The target is a toxin from an uncultured bacterium.

Target sequence: MKYLDWDEKKNQKLISERGISFEEIKVAMESGKILDNFDHSNQTHYPGQKIMAVEINGYVYLVPYVEEKKKYFLKTIIPSRKATKKYLRR

Starting nanobody, numbered sequentially like the target: DVQLQESGGGLVQAGGSLRLSCAASGSISSFGRVGWWRQAPGKEREFVARIPSEGNTELADSVKGRFTISIDSAENTLALQMNRLKPEDTAVYYCFAQDDDSYWGQGTQVTVSS

Predicted structure:
Amino acid sequence: MKYLDWDEKKNQKLISERGISFEEIKVAMESGKILDNFDHSNQTHYPGQKIMAVEINGYVYLVPYVEEKKKYFLKTIIPSRKATKKYLRR
Amino acid sequence: DVQLQESGGGLVQAGGSLRLSCAASGSISSFGRVGWWRQAPGKEREFVARIPSEGNTELADSVKGRFTISIDSAENTLALQMNRLKPEDTAVYYCFAQDDDSYWGQGTQVTVSS
Repeated sequence: MKYLDWDEKKNQKLISERGISFEEIKVAMESGKILDNFDHSNQTHYPGQKIMAVEINGYVYLVPYVEEKKKYFLKTIIPSRKATKKYLRR
Repeated sequence: DVQLQESGGGLVQAGGSLRLSCAASGSISSFGRVGWWRQAPGKEREFVARIPSEGNTELADSVKGRFTISIDSAENTLALQMNRLKPEDTAVYYCFAQDDDSYWGQGTQVTVSS
């Protein structure tokens, strides 16, 4: 897996507002909890962005990211009831 | 809209115990995760404990062995049992729940005197 990177100001905002961090996503990815990986459907507005569906302890998070030569740059973390139902059949 | 209300905070001597409770207007077991965070003056909000939808409860290293988190499904409440309290545990404690959105309570003050 390529090196993971992110904007630390965004990470702190995610922690304070959503109680979730890019470090948690990193641990889940390293533990093999990536459930799906797909291109963003709107490539006109989000060129080169992909989305990972990541499971953390029975719940699914959508993680938009950009793939670069040496790294994945994570953009945000979106908790998703819809993705939880889709991927975990709940 | 989900409403979370904490109770049980107060002033306690170092070495003492407190039990915090969080009442939820929606079913607390329906969230992807529920938990407690705290914020001391001049510091950022920090993680204390949480219960995920599946798997083990999680506690911050600084509170392992002293704090216990639990859900009472019959009362629809989240609890935080805090034992062997230290002055550095002084903070406002916030109940937290998450599904598509993140919900925070208004907080309850815990003050640990030496």

All structures and effects on binding described here are computed, and none has been measured.

The first mutant, R50H/P52K, alters two residues in the binder's CDR2. Arg50 forms a salt bridge with the target's Glu24, and Pro52 rests against the target's Asn57. The mutant is predicted to bind far more loosely than the starting design, which remains the incumbent, the best design so far. No reliable binding pose emerges, so the new contacts are unknown. Histidine is shorter than arginine and mostly uncharged, which could cost the salt bridge, but the lysine may be equally responsible.

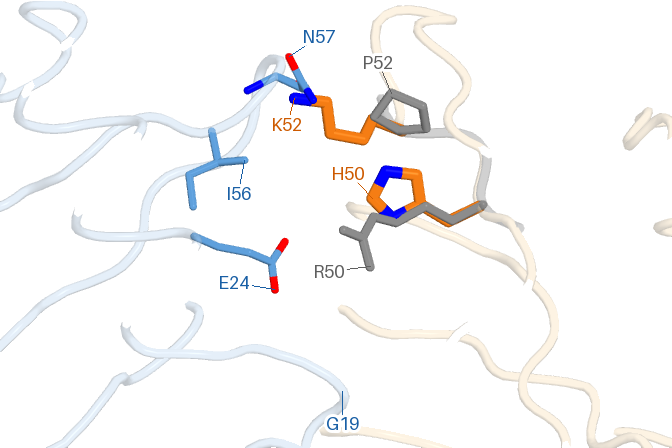
R50H/P52K laid onto the starting pose near the target's Gly19, Glu24, Ile56 and Asn57, with old side chains gray, new ones orange and target residues blue. Each close-up shows one of several predicted models, with close polar atoms joined by dashes; the description keeps to bonds found in a majority of the models.

Q98L/S102A replaces two polar residues in CDR3. Both hydrogen-bond to the backbone of the target's Arg18; Gln98 also bonds to the target's Tyr61 and lies against Pro79, while Ser102 lies against Arg18. The modelled interface is better than the incumbent's, and both mutations are carried forward. Leu98 and Ala102 keep the packing and give up the hydrogen bonds, and the binder's Arg33 and Glu58 each lose a bond too. A buried polar group must repay the cost of shedding water, so nonpolar contact may be the better bargain here, though neither mutation is tested alone.

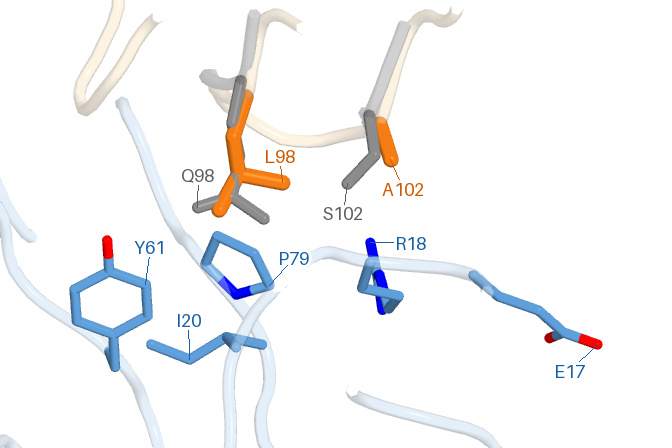
Q98L/S102A beside the target's Arg18, Ile20, Tyr61 and Pro79.

P52Y puts an aromatic ring in place of the proline that touches the target's Asn57. Predicted affinity improves, and this mutant becomes the incumbent. Tyr52 contacts the same asparagine, while the binder's Arg33 regains its bond to the target's Tyr61 and now lies against Ile20. The binder's Glu54 also shifts its packing from the target's Arg90 to Asn57. The benefit may come partly from how the tyrosine settles its neighbours.

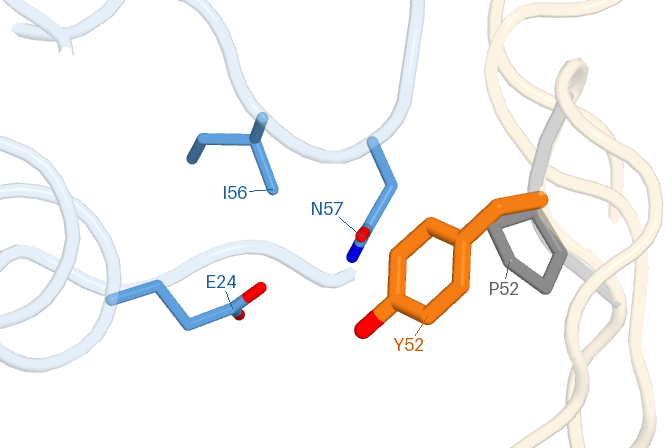
P52Y with the target's Glu24, Ile56 and Asn57.

In R50N/D100G, the binder gives up Arg50, which by now only grazes the target's Gly19 and Glu24, and Asp100, which hydrogen-bonds to the backbone of the target's Arg81. Incorporating the pair is expected to reduce affinity sharply, so it is discarded. Asn50 finds no stable partner, and Gly100 merely brushes the target's Tyr59 and Pro79. Each mutation removes a charge that complements the nearby surface, and glycine may also loosen CDR3, but their shares cannot be separated.

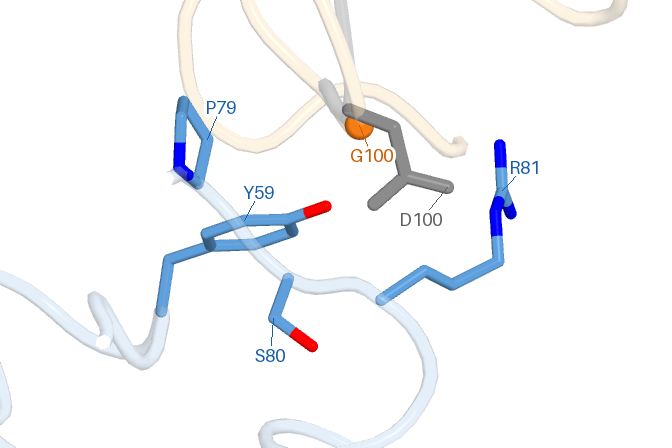
D100G near the target's Tyr59, Pro79, Ser80 and Arg81.

G32A adds a methyl group in CDR1, where the glycine has only slight contact with the target's Tyr59 and Tyr61. Set against the incumbent, its predicted affinity comes out behind. Ala32 does pack against Tyr59, but the binder's Asn56, Asp99 and Trp104 lose their packing on the target's Asn57, Arg81 and Glu17, respectively. Even one methyl may be enough to shift the binder on this surface.

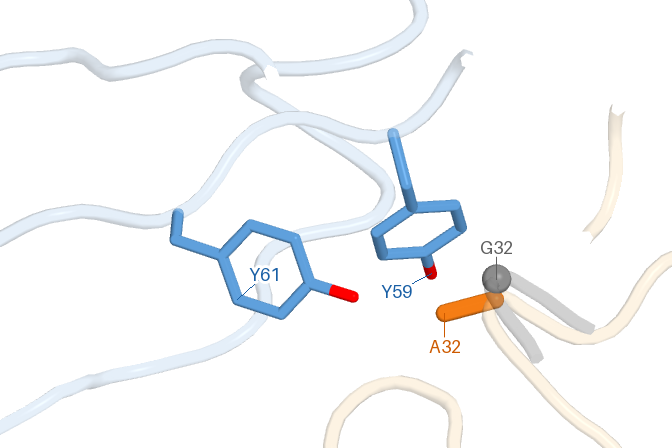
G32A beside the target's Tyr59 and Tyr61.

F31W/D100Y enlarges Phe31, which skims the target's Tyr59, and replaces Asp100, the partner of the target's Arg81 backbone. This binder is likely much looser than the incumbent, according to the prediction. Trp31 makes no more contact than the phenylalanine did. Tyr100 forms a backbone hydrogen bond with the target's Arg18 instead, and the binder's Trp37 slips off the target's Ile15. The pattern suggests a displaced CDR3, although the tryptophan may contribute.

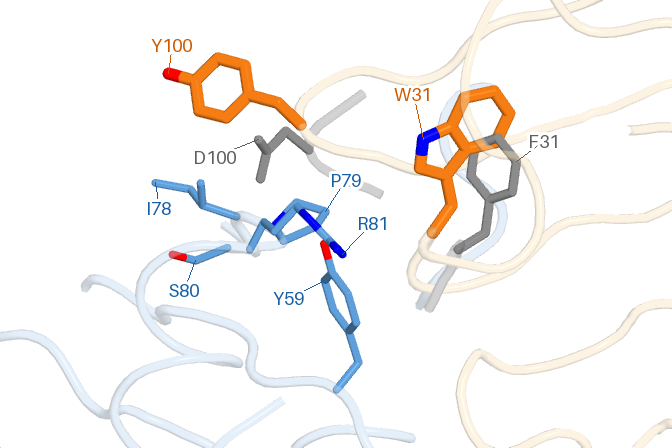
F31W/D100Y with the target's Tyr59 and the stretch from Ile78 to Arg81.

E54I removes a CDR2 glutamate with mixed surroundings. It forms a salt bridge with the target's Arg90, shares a backbone hydrogen bond with Asn57 and packs against Asn57 and Gly58, yet it also sits near the like charge of the target's Glu55. The computed interface is about as good as that of the incumbent, which stays. Ile54 retains only the packing on Asn57. Relief from repulsion plausibly offsets the lost attractions.

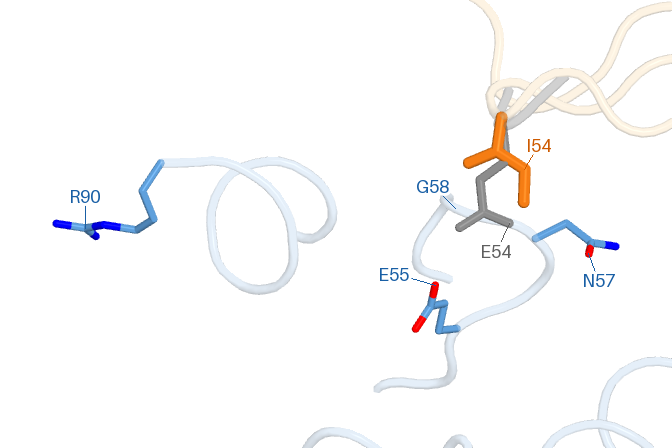
E54I among the target's Glu55, Asn57, Gly58 and Arg90.

D99I replaces the CDR3 aspartate that lies against the target's Arg81 and forms a salt bridge with it. Predicted affinity is essentially unaltered, and the mutation is not kept. Ile99 makes a backbone hydrogen bond with the target's Tyr59, and the binder's Ser53 gains contacts with Tyr59 and Arg90, while a few others lapse. The salt bridge seems to be either worth little or readily compensated.

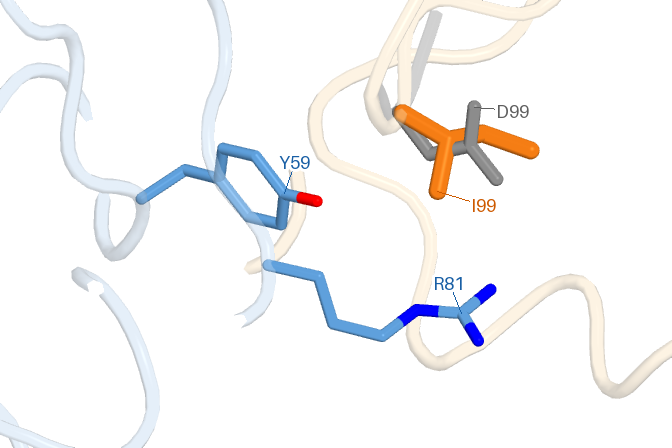
D99I with the target's Tyr59 and Arg81.

Y52W/D100A widens the binder's ring on the target's Asn57 and trims away the carboxylate that bonds to the target's Arg81 backbone. Together the mutations are expected to lower affinity greatly. Trp52 reaches the target's Ile56 as well as Asn57, but the binder's Asn56 loses its hold on Asn57. Ala100 forms a backbone bond with the target's Arg18, as Tyr100 did. That recurring shift casts suspicion on the loss of Asp100, without clearing the tryptophan.

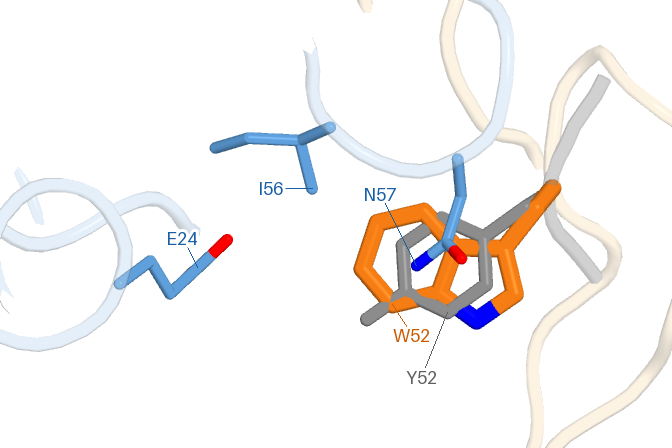
Y52W near the target's Glu24, Ile56 and Asn57.

S30N/R33N changes two CDR1 residues. Ser30 hardly reaches the target's Tyr59, whereas Arg33 forms a salt bridge with the target's Glu24, hydrogen-bonds to Tyr61 and the Gly19 backbone, and lies against Ile20. The mutant's modelled affinity falls far behind the incumbent's. Asn30 stays peripheral, and Asn33 keeps only a faint contact with Tyr61. The binder's Arg50 picks up a bond to Gly19, apparently to little avail. Losing Arg33 is the likelier cause, since asparagine has neither its reach nor its charge.

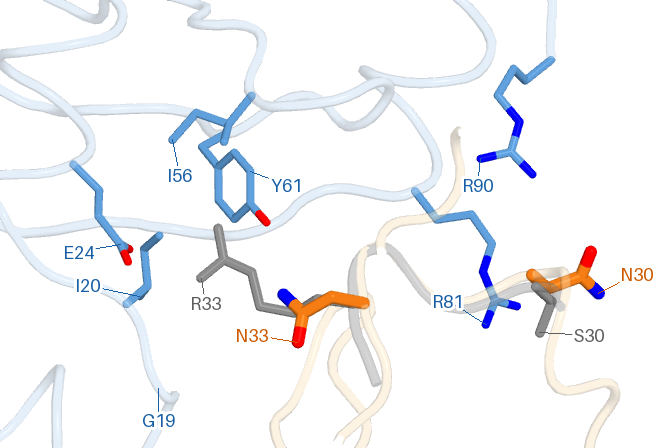
S30N/R33N with target residues including Gly19, Ile20, Glu24, Tyr61 and Arg81.

Y52I exchanges the tyrosine lying against the target's Asn57 for a branched aliphatic residue. The prediction is a far looser binder than the incumbent. Ile52 still touches Asn57, but two contacts that arrived with the tyrosine disappear: the binder's Arg33 leaves the target's Tyr61, and its Glu54 stops packing on Asn57. Hydrophobicity alone is evidently not enough, and a side chain that branches close to the backbone may fit this position poorly.

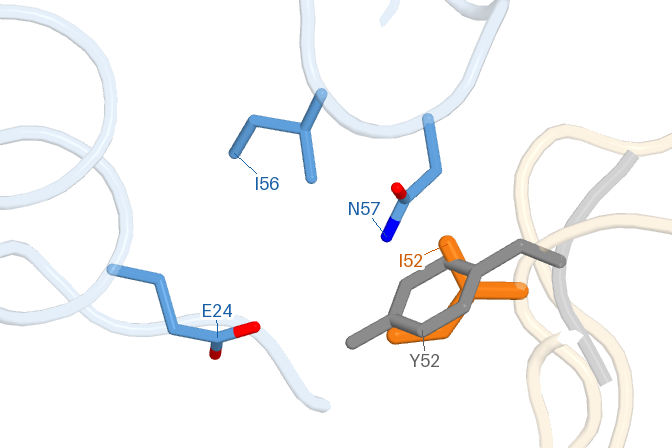
Y52I with the target's Glu24, Ile56 and Asn57.

F96W/D100W places tryptophan at two CDR3 positions. Phe96 covers the target's Arg18 and Gly19, and Asp100 bonds to the target's Arg81 backbone. The predicted interface is much worse than the incumbent's. Trp96 covers the same residues, Trp100 switches to a backbone bond with Arg18, and the framework's Trp37 and Trp104 lose their packing on the target's Ile15 and Glu17. Small and large replacements for Asp100 have now fared badly, which suggests that the aspartate itself matters, although each came with a second mutation.

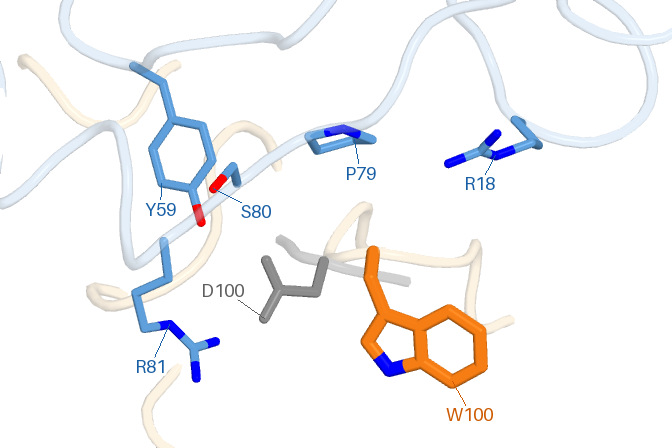
D100W with the target's Arg18, Tyr59, Pro79, Ser80 and Arg81.

Y52Q/D99Y changes the binder's tyrosine on the target's Asn57 and its aspartate paired with the target's Arg81. Computed affinity is roughly unchanged, so the incumbent stands. Gln52 both packs against Asn57 and hydrogen-bonds to it, while Tyr99 lies against Arg81 and makes a backbone bond with the target's Tyr59. Glutamine, which like tyrosine is polar and unbranched next to the backbone, may be a workable substitute, unless Tyr99 masks a loss. Asp100 also loses its bond to Arg81 here, so that bond alone cannot explain its apparent importance.

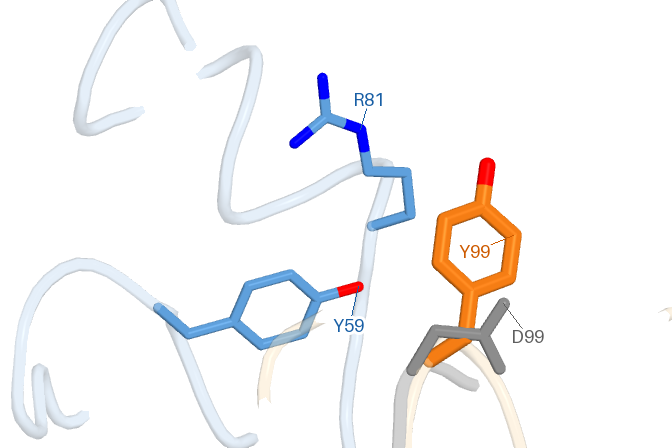
D99Y beside the target's Tyr59 and Arg81.

G32N/R33Q alters the binder's glycine beside the target's Tyr59 and Tyr61, together with the arginine that engages the target's Gly19, Ile20, Glu24 and Tyr61. Incorporating both is predicted to reduce affinity severely. The complex has no dependable pose from which to read contacts. Crowding at position 32 and loss of charge at position 33 would each fit the earlier mutants.

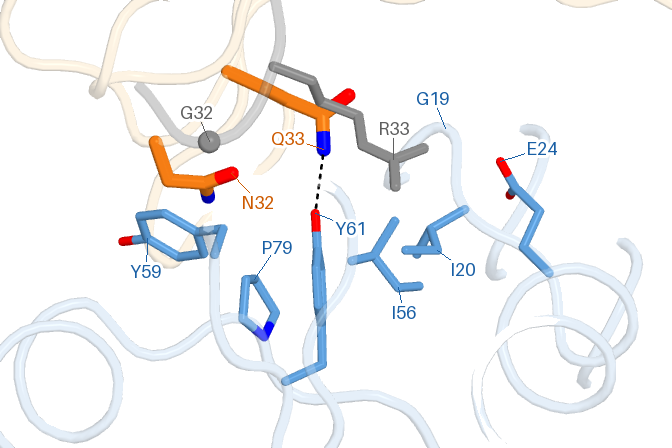
G32N/R33Q with target residues including Gly19, Glu24, Tyr59 and Tyr61.

S53V/E54N changes adjacent CDR2 residues. Ser53 hydrogen-bonds to the backbone of the target's Asn57 and Gly58, and Glu54 contacts the same pair while lying between the target's attractive Arg90 and repulsive Glu55. The mutant's predicted affinity comes out ahead, and it becomes the incumbent. Val53 packs against the target's Gly58 and Tyr59. Asn54 gives up the salt bridge but keeps the backbone bond and packing with Asn57, and adds another hydrogen bond to it. A neutral amide may escape the repulsion while offering polar contact that isoleucine could not, though the valine may account for some or all of the gain.

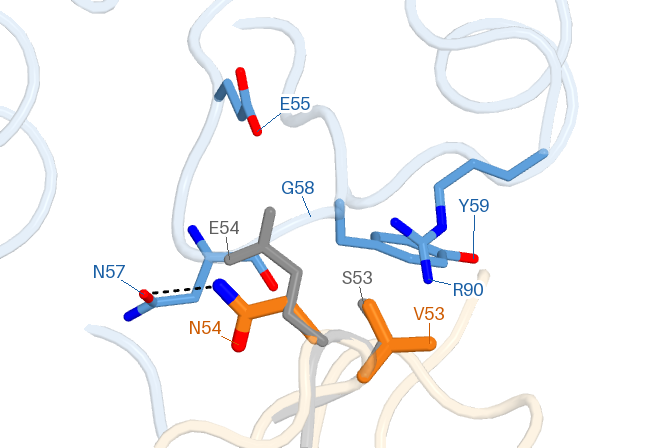
S53V/E54N among the target's Glu55, Asn57, Gly58, Tyr59 and Arg90.

Y52T/F96Y shrinks the binder's residue on the target's Asn57 and adds a hydroxyl to the ring over the target's Arg18 and Gly19. The mutant is expected to bind much more loosely than the incumbent and is set aside. Thr52 still touches Asn57, and Tyr96 adds hydrogen bonds to the backbone of Arg18 and Gly19. However, the binder's Arg33 loses the target's Ile20 and Tyr61, and its Arg45 loses a bond to Ser16. Threonine branches as isoleucine does and may share its poor fit, but the new hydroxyl could also be at fault.

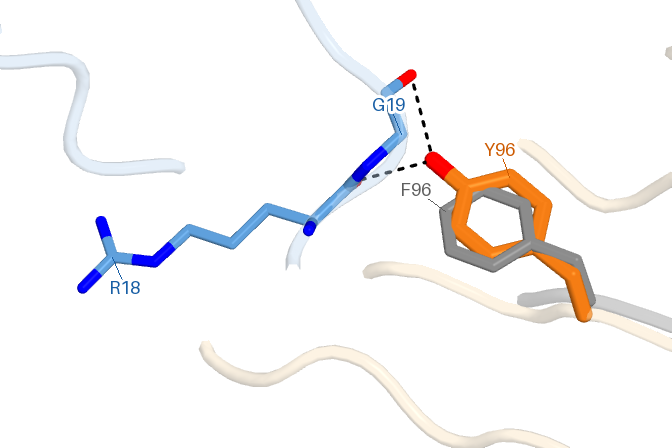
F96Y over the target's Arg18 and Gly19.

The best design overall carries P52Y/S53V/E54N/Q98L/S102A. It has a confidently modelled interface and is predicted to bind far better than the starting nanobody.

Final sequence: DVQLQESGGGLVQAGGSLRLSCAASGSISSFGRVGWWRQAPGKEREFVARIYVNGNTELADSVKGRFTISIDSAENTLALQMNRLKPEDTAVYYCFALDDDAYWGQGTQVTVSS

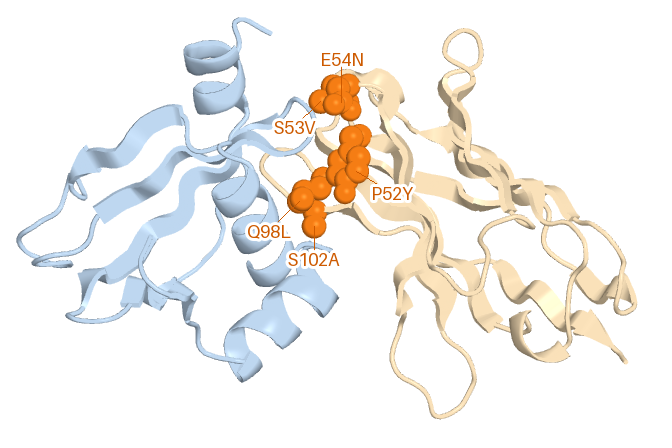
The final complex, with the target pale blue, the binder pale orange and the side chains that differ from the start as orange spheres.

Against this toxin, the predictions favor a binder that keeps Arg33, whose length and charge serve the target's Gly19, Ile20, Glu24 and Tyr61 at once. They favor nonpolar contact nearby, with the binder's Trp37, Phe96, Leu98 and Ala102 covering the target's Ile15, Arg18 to Ile20 and Pro79, and Trp104 against Glu17. Along the target's Asn57 to Tyr59, they prefer tyrosine at binder position 52, followed by a small hydrophobe and a neutral amide. Position 99 tolerates varied side chains, while Asp100 and Arg50 are best retained, on the evidence of double mutants only.

The predictions disfavor a side chain at position 32, shorter neutral residues at 33, and isoleucine or probably threonine at 52. Larger rings at 31, 52 and 96 bring no benefit in the pairs tried. Added hydrogen bonds and salt bridges are a poor guide by themselves, since both improving double mutants give some up, and what seems to count is whether a side chain fits without disturbing the rest of the interface.